# Mutating a minibinder against an IS200-like transposase domain

The target is a bacterial transposase IS200-like domain-containing protein.

Target sequence: MDKYIRHNRKSIRLKEYDYSRGGYYFVTICTSKLMNLFGEIVEGEIKLNEAGTIVEKCIKDMQVHFPSVSIDYYCIMPNHLHLIIILNEALSVGVQNFEPLQNQFQTIIPYSLGSVVKGLKIGVTKWFRQKSPNQKVWQRNYYEHVIRNDKDLYEIRKYIQNNPLEWEDDEYFTATHPQIPPVPKKSES

Starting binder sequence: MAKKYKITASIDVEGDEESGEAILEEFLAKVRKNKTSPEIIYDEEQNEVNIFVSSEEEVELVKKEFEEIKKKYSGLKNATFNLKIEKLQ

The predicted pose of the binder on its target:
Amino acid sequence: MDKYIRHNRKSIRLKEYDYSRGGYYFVTICTSKLMNLFGEIVEGEIKLNEAGTIVEKCIKDMQVHFPSVSIDYYCIMPNHLHLIIILNEALSVGVQNFEPLQNQFQTIIPYSLGSVVKGLKIGVTKWFRQKSPNQKVWQRNYYEHVIRNDKDLYEIRKYIQNNPLEWEDDEYFTATHPQIPPVPKKSES
Amino acid sequence: MAKKYKITASIDVEGDEESGEAILEEFLAKVRKNKTSPEIIYDEEQNEVNIFVSSEEEVELVKKEFEEIKKKYSGLKNATFNLKIEKLQ
């Protein structure tokens, strides 16, 4: 018990140290046309559909495919994802210490933030290809914010945790979110 | 905090999209490590990045990183490096 707690304190201290090197990234990835592909919000909670469950599996598997990646916080909304991705700073440029000049044109940096986002998108799209082969899943972009300090991290964690509760006020809340078709009840009652 | 500048960067390697993507990602890795606090939107379709910063000082840091990348790959004859800076408002 105490050994485990002490180890966690050391991890926290190392994370604070890593802020100065810019290893924490807030990332947002949106569906094509902000379509509600991953589920719906019910009583302030996300209810994932089958596609949303695949998204969650892909997020959890990310650390298996990218051993130097940690996911701090995430949420899956009907039409977008928010993640706090932690990259080990050695991986963003550390490979250069092993490389002679032949890697000058090496095109793949396996642990870059771009590679991580691309891998996540591909994993989800692979599932869609089997279920809805013509479904365009993702916008062909992503948003990134480099987290610089503990206050920024705290506020972003809070934003991610509260996103389902604030869905109808969210900037990604879409006009293409079909309401249940209005029952043709005349409002005279 | 208000972002006042938009820097658009693209790198196109004729006939080798993967090299263009990798070089742009190397540039972004340098931007992420410098003393800026950018917001970044990467356009995967055009291999183009939009970097939003708040000051001319940050703009100069990003420009410096781009020039360093351009110099590093100056021997690549089929590569085009584009940088555009726009003051927002």
């Amino acid at each position: 018990m105490d050994k485990y707690i002490r180890h966690n304190r050391k991890s926290i201290r190392l994370k604070e140290y890593d802020y100065s090197r810019g290893g924490y990234y807030f990332v947002t990835i949106c569906t094509s046309k902000l379509m509600n592909l991953f589920g719906e919000i019910v009583e302030g909670e996300i209810k994932l559909n089958e596609a949303g469950t695949i998204v969650e599996k892909c997020i959890k598997d990310m650390q298996v495919h990218f051993p130097s990646v940690s996911i701090d916080y995430y949420c899956i909304m009907p039409n977008h994802l928010h993640l706090i991705i932690i990259l080990n700073e050695a991986l963003s440029v550390g490979v250069q210490n092993f490389e002679p000049l032949q890697n000058q044109f090496q095109t793949i940096i396996p642990y870059s933030l771009g590679s991580v986002v691309k891998g996540l998108k591909i994993g989800v799209t692979k599932w869609f290809r089997q279920k809805s082969p013509n479904q365009k899943v993702w916008q062909r972009n992503y948003y990134e914010h480099v987290i610089r300090n503990d206050k920024d991290l705290y506020e972003i964690r809070k934003y991610i945790q509260n996103n389902p509760l604030e869905w109808e006020d969210d900037e990604y809340f879409t006009a293409t979110h079909p309401q249940i078709p209005p029952v043709p009840k005349k409002s005279e009652s | 905090m208000a972002k006042k500048y938009k820097i658009t960067a693209s790198i196109d390697v004729e006939g080798d999209e993967e090299s263009g993507e990798a070089i742009l990602e190397e540039f972004l890795a340098k931007v992420r490590k410098n003393k800026t606090s950018p917001e970044i939107i990467y356009d995967e379709e055009q291999n183009e990045v939009n970097i939003f910063v708040s000051s001319e000082e940050e703009v100069e840091l990003v420009k410096k990183e781009f020039e360093e990348i351009k110099k590093k790959y100056s021997g690549l004859k089929n590569a085009t490096f584009n940088l555009k800076i726009e003051k927002l408002q």

All the structures and effects that follow are computational predictions, judged at the binding interface, and none has been measured.

## The first helix and its neighbours

We begin with Glu25 to Thr and Arg32 to Lys in the binder, and the modelled interface deteriorates. Glu25 hydrogen-bonds to the target's Ser112 and Gly114 backbone, whereas the shorter Thr only grazes Ser112. Lys32 keeps the salt bridge to target Glu144 and adds one to Glu89, but loses Arg's contact with Leu113. Either mutation could be responsible.

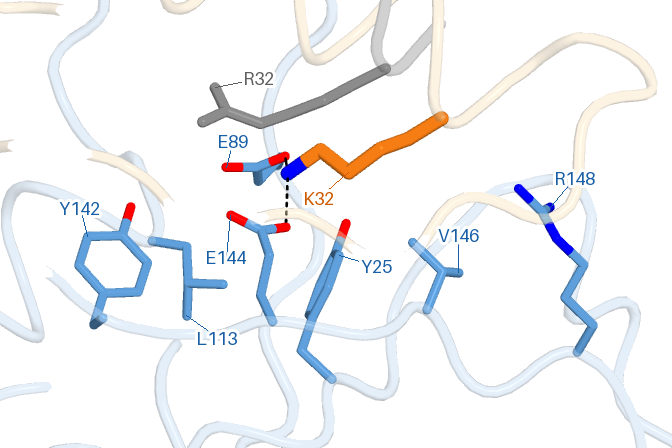
Arg32 to Lys near target Tyr25, Glu89, Leu113 and Glu144, with the old side chain gray, the new one orange and target residues blue. Dashes in these pictures mark polar contacts in a single prediction; the discussion ignores those that don't recur across predictions.

The next variant pairs Glu18 to Leu with Glu39 to Phe. By the model, it is less likely to bind. Helix position 18 has no lasting target contact either way. On the binder's second strand, Phe39 lies against target Tyr143, Glu144 and His145, but cannot make Glu's hydrogen bond to Tyr143. The extra packing may be a poor exchange for that bond.

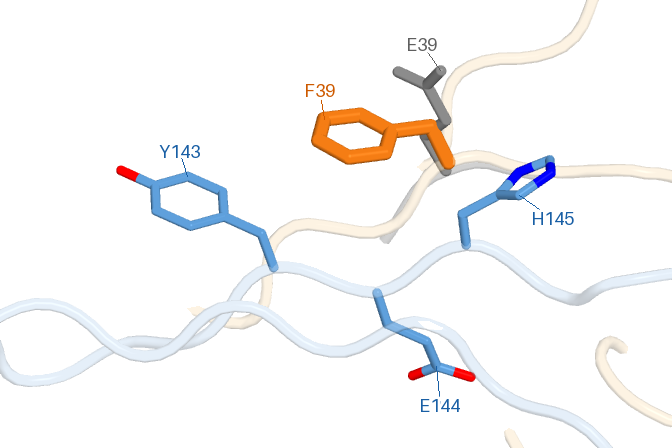
Glu39 to Phe beside target Tyr143, Glu144 and His145.

Now take Asn34 to Leu, in the loop after the helix. The modelled interface deteriorates sharply. Leu34 gains a backbone hydrogen bond with target Arg148, but the binder's Glu25 loses its bond to target Gly114, and its Arg32 and Pro38 lose packing. Perhaps a hydrophobic side chain in this loop unsettles its neighbours.

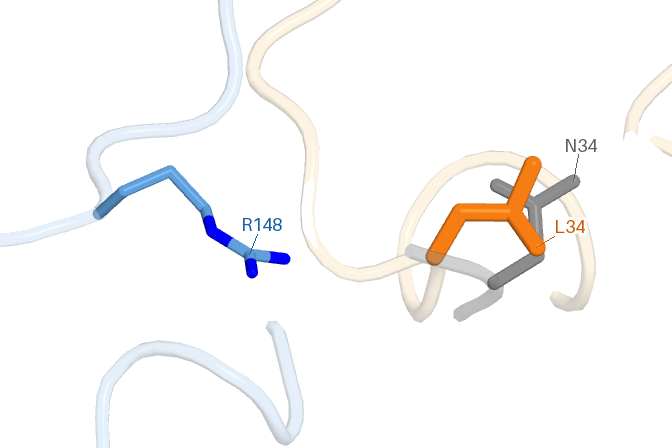
Asn34 to Leu near target Arg148.

With Glu25 to Val and Leu76 to Ile, the binder is far less likely to bind, by the model, which cannot place it reliably. Val lacks the carboxylate that bonds to target Ser112 and Gly114, and its branched shape suits helices poorly. Loop residue Leu76 has no regular target contact in the parent sequence, though its mutation could still matter to the fold.

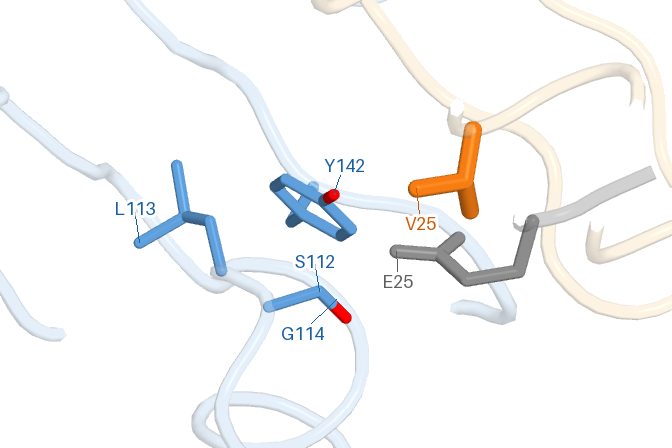
Glu25 to Val with target Ser112, Leu113, Gly114 and Tyr142.

Pro38 to Asp, just before the second strand, makes the modelled interface deteriorate. Pro rests against target Val146, while Asp adds backbone hydrogen bonds with His145 and Val146 and a salt bridge to Arg148. However, the binder shifts, and its Glu25 loses the bond to target Gly114. Proline's rigidity may help hold the binder in position.

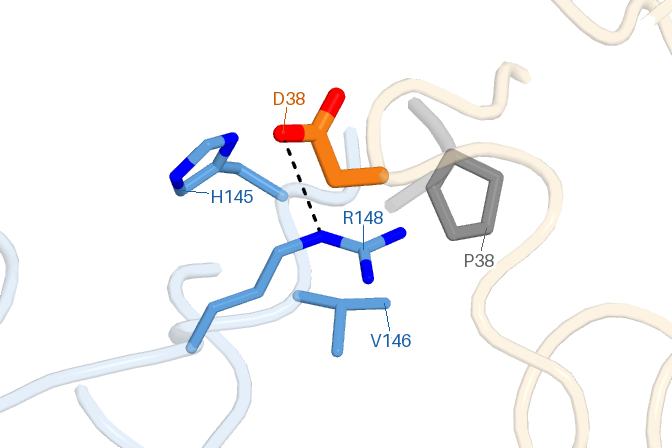
Pro38 to Asp beside target His145, Val146 and Arg148.

## The strand pairing and the helix beside it

Next come Glu26 to Asp and Tyr42 to Val, and the modelled interface improves. Shortening helix residue 26 removes its contact with target Ile109. Val42 keeps Tyr's backbone pairing and packing with target Tyr142, and valine is well suited to strands. Nearby, binder Ile41 now touches target Asn141, and binder Asp43 forms a salt bridge with target Arg140. We cannot divide the credit, and both mutations enter the parent sequence.

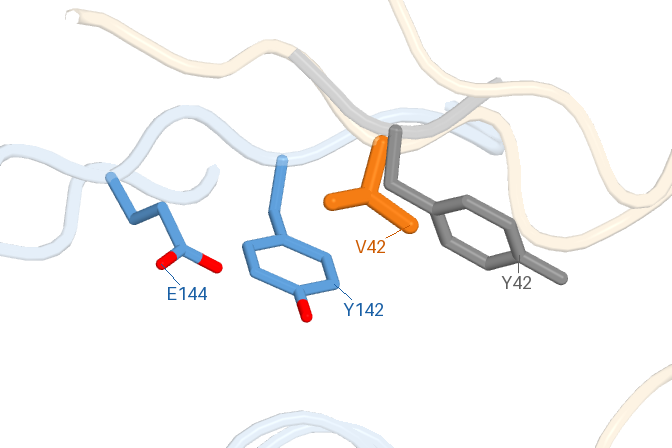
Tyr42 to Val beside target Tyr142 and Glu144.

Consider Ile23 to Met with Arg32 to Met, both in the first helix. The model rates this variant much less likely to bind and finds no dependable placement for it. In the parent sequence, Ile23 touches target Phe105, while Arg32 lies against target Tyr25, Leu113 and Val146 and pairs with Glu144. Met cannot replace that polar interaction, a plausible cause, although position 23 may contribute.

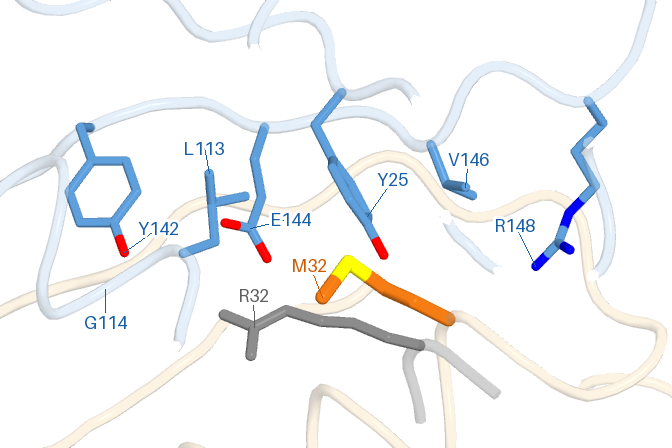
Arg32 to Met among target Tyr25, Leu113, Glu144 and Val146.

Phe52 to Trp, on the third strand, gives a binder that is more likely to bind, by the model. Neither ring contacts the target consistently in this comparison, but binder Ile41 gains packing against target Tyr143. The larger ring may support the neighbouring strand, so the effect is probably indirect. Trp52 is carried forward.

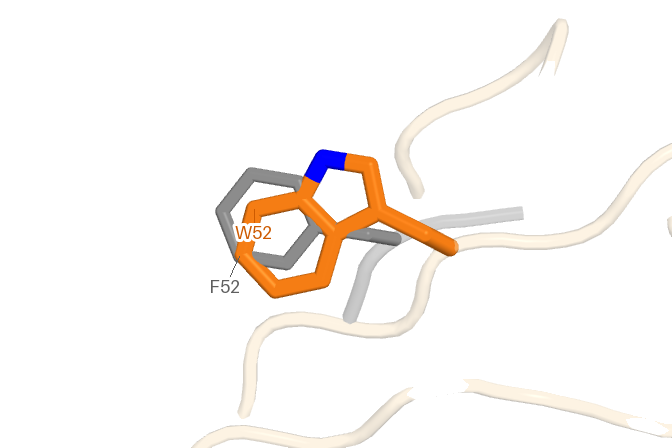
Phe52 to Trp, with no target residue near enough to draw.

When we combine Glu39 to Asp with Gln46 to Arg, the modelled interface improves. Asp39 preserves the hydrogen bonds that Glu now makes to target Tyr143 and His145. It gives up packing on His145 and a salt bridge to Lys186, and gains contact with Val183. In the following loop, Gln46 only brushes target Arg140, and Arg46 has no lasting contact. The shorter acid may make the same bonds with less flexibility to lose, but its effect is not isolated. Both mutations join the parent sequence.

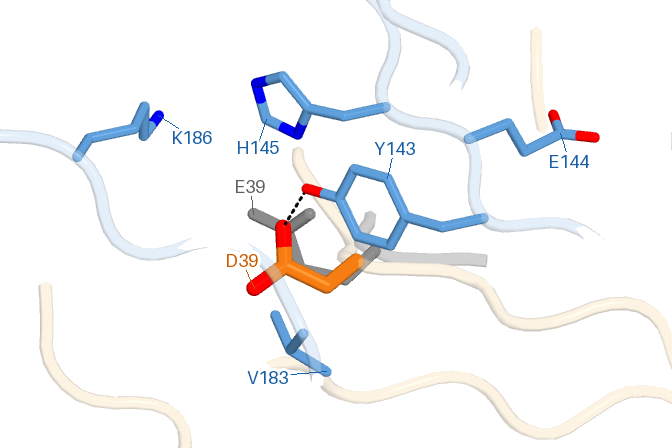
Glu39 to Asp with target Tyr143, His145, Val183 and Lys186.

Back on the helix, we try Glu21 to Lys, and the binder becomes less likely to bind, by the model. Glu21 forms a salt bridge with target Lys118, and the mutation puts two positive charges close together instead. Trading attraction for repulsion is the likely explanation.

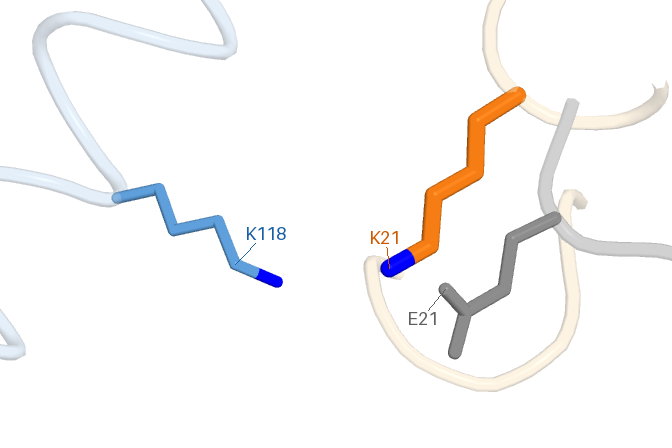
Glu21 to Lys near target Lys118.

## The connecting loop and the second strand

This variant carries Asn34 to Tyr and Pro38 to Tyr. Its modelled interface deteriorates. Position 34 retains the backbone hydrogen bond it now has with target Arg148. Tyr38 loses proline's backbone bond with target His145 and only skims the surface, and binder Lys33 loses its salt bridge to target Glu89. The large rings seem to disturb the loop without finding useful packing.

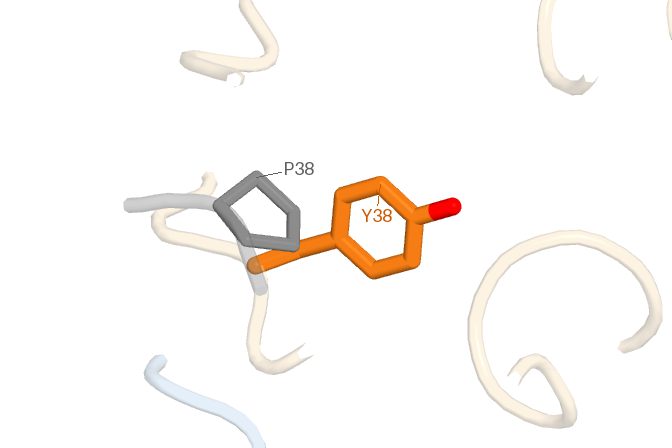
Pro38 to Tyr, with no target residue within drawing range.

What about Asp26 to Tyr with Ile40 to Tyr? The modelled interface deteriorates severely. Tyr26 reaches target Glu99, Pro100 and Ile109, where Asp makes no regular contact, and Tyr40 keeps Ile's backbone pairing and packing with target Glu144. Yet the binder moves, weakening the hold of its Glu25 on target Ser112 and Gly114 and breaking its Pro38 bond to target His145. The added bulk at either position may push it out of place.

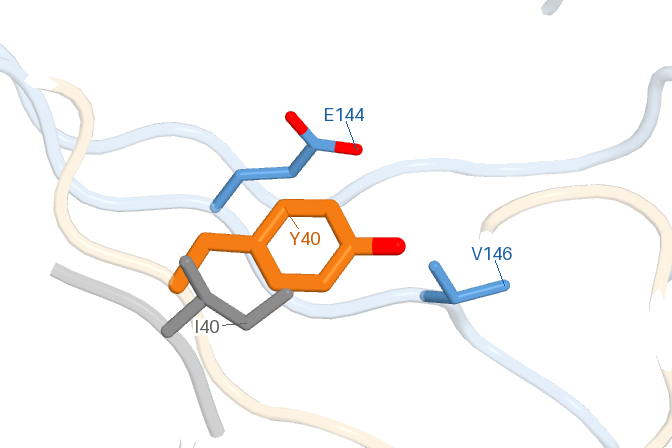
Ile40 to Tyr beside target Glu144 and Val146.

Ile41 to Glu leaves the binder less likely to bind, by the model. This strand residue normally nestles against target Tyr143 and Pro181. Glu still touches Tyr143 and hydrogen-bonds to Asn141, but loses Pro181. The binder shifts, and its Asp39 lets go of target Tyr143. A charge appears to fit this hydrophobic patch poorly.

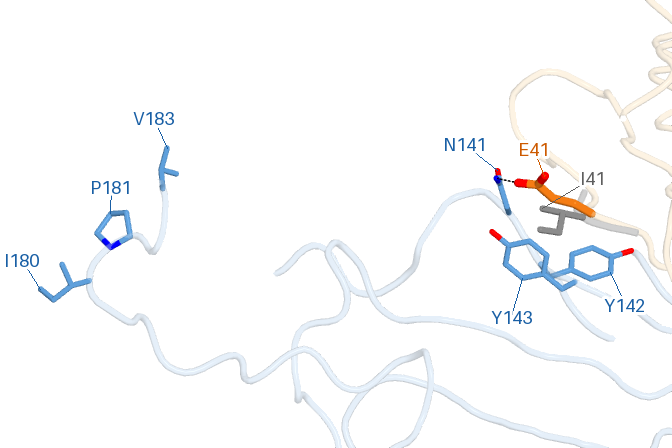
Ile41 to Glu with target Asn141, Tyr143, Pro181 and Val183.

With Asn34 to Asp, the modelled interface is essentially unchanged, and the parent sequence stays. Asp keeps the backbone hydrogen bond with target Arg148 and adds a salt bridge to it, which may be worth little if exposed to water. Set beside Leu and Tyr, this suggests that a small polar residue suits the position.

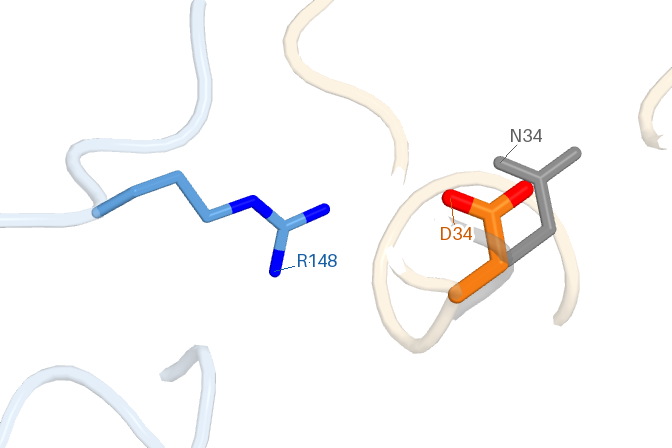
Asn34 to Asp near target Arg148.

Now Val42 to Ile: by the model, binding becomes far less likely. Ile retains the backbone pairing and packing with target Tyr142 and also touches Glu144. Elsewhere, binder Lys33 loses its salt bridge to target Glu89, while binder Asp43 gains one to target Arg140. These contacts do not explain so large an effect, and size alone is unconvincing, since the starting design holds Tyr here.

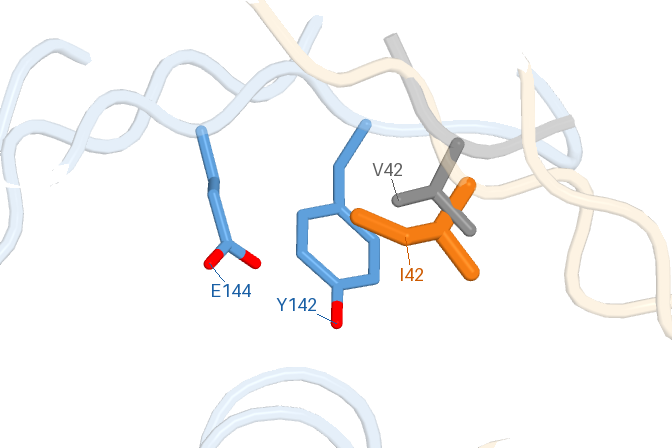
Val42 to Ile beside target Tyr142 and Glu144.

## The helix against target Gly114 and Glu144

Glu25 to Trp together with Arg32 to His leaves the modelled interface about level, so neither is kept. Trp25 exchanges Glu's hydrogen bonds for packing across target Ile109, Ser112, Gly114 and Ser115. His32 loses target Leu113 but still touches Tyr25 and Val146, and meets Glu144 through a hydrogen bond in place of the salt bridge. Broad packing at position 25 may compensate in a way that the small Thr and Val cannot.

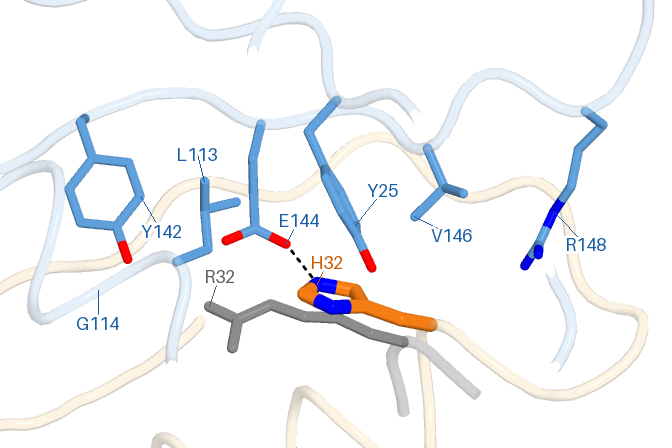
Arg32 to His among target Tyr25, Leu113, Glu144 and Val146.

For Arg32 to Asp with Tyr73 to Leu, the model finds binding much less likely and settles on no reliable arrangement. Asp would put a negative charge near target Glu144, Arg's salt-bridge partner, so repulsion is a reasonable suspicion. Tyr73, on the second helix, only grazes target Phe105 in the parent sequence, but we cannot exclude an effect from replacing it.

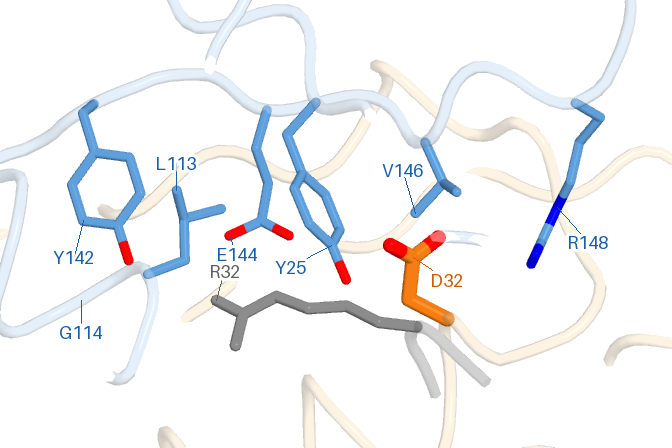
Arg32 to Asp, with the variant overlaid on the parent's pose, near target Tyr25, Glu144 and Val146.

Arg32 to His on its own makes little difference to the modelled interface, and Arg stays. His again hydrogen-bonds to target Glu144, packs against Tyr25 and Val146, and keeps the backbone bond with Arg148. Contact with target Leu113 goes, as does binder Glu25's bond to target Gly114. A salt bridge therefore seems dispensable at position 32 if hydrogen bonding and packing remain.

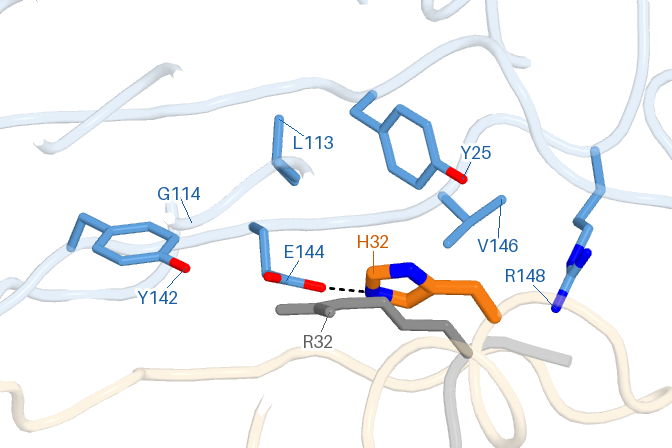
Arg32 to His with target Tyr25, Glu144, Val146 and Arg148.

## The whole interface

The best design carries Glu26 to Asp, Glu39 to Asp, Tyr42 to Val, Gln46 to Arg and Phe52 to Trp. By the model, it is far more likely to bind than the starting design. Its interface is confidently predicted, and in this structure its Trp52 touches target Val183.

Final binder sequence: MAKKYKITASIDVEGDEESGEAILEDFLAKVRKNKTSPDIIVDEERNEVNIWVSSEEEVELVKKEFEEIKKKYSGLKNATFNLKIEKLQ

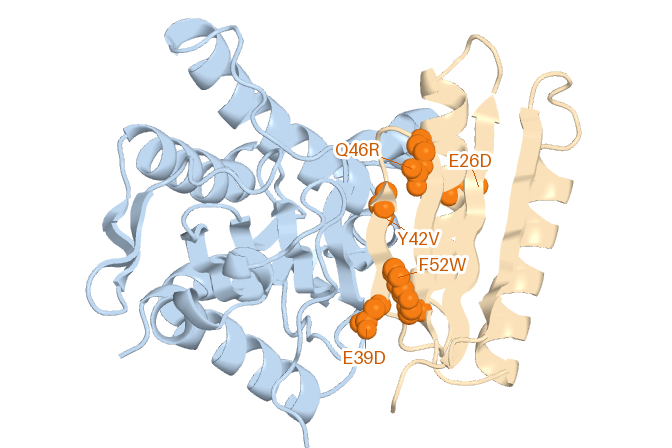
The whole final complex, with the target pale blue, the binder pale orange and side chains that differ from the start as orange spheres.

The predictions favor a binder that lays a strand along target Arg140 to His145, pairing backbones through binder positions 40, 42 and 44. On that strand, they favor an acid at 39 for target Tyr143 and His145, hydrophobic Ile at 41 for target Tyr143 and Pro181, and Val rather than Ile at 42, with Trp nearby at 52. Binder Glu44 supplies a salt bridge to target Lys121.

On the helix, they favor an acid at 21 facing target Lys118, and Glu at 25 for target Ser112 and Gly114, though Trp is tolerated there alongside His32. Position 32 does best with Arg or His, which pack against target Tyr25 and Val146 while bonding to Glu144. The connecting loop does best with Asn or Asp at 34 and Pro at 38.

The predictions argue against a positive charge at 21, an acid at 38 or 41, and Leu at 34. Less certainly, because these come in paired mutations, they disfavor small branched residues at 25, Lys, Met or Asp at 32, and aromatic rings at 26, 34 and 38 to 40. Throughout, they give little reward for new contacts that come at the cost of the binder's established position.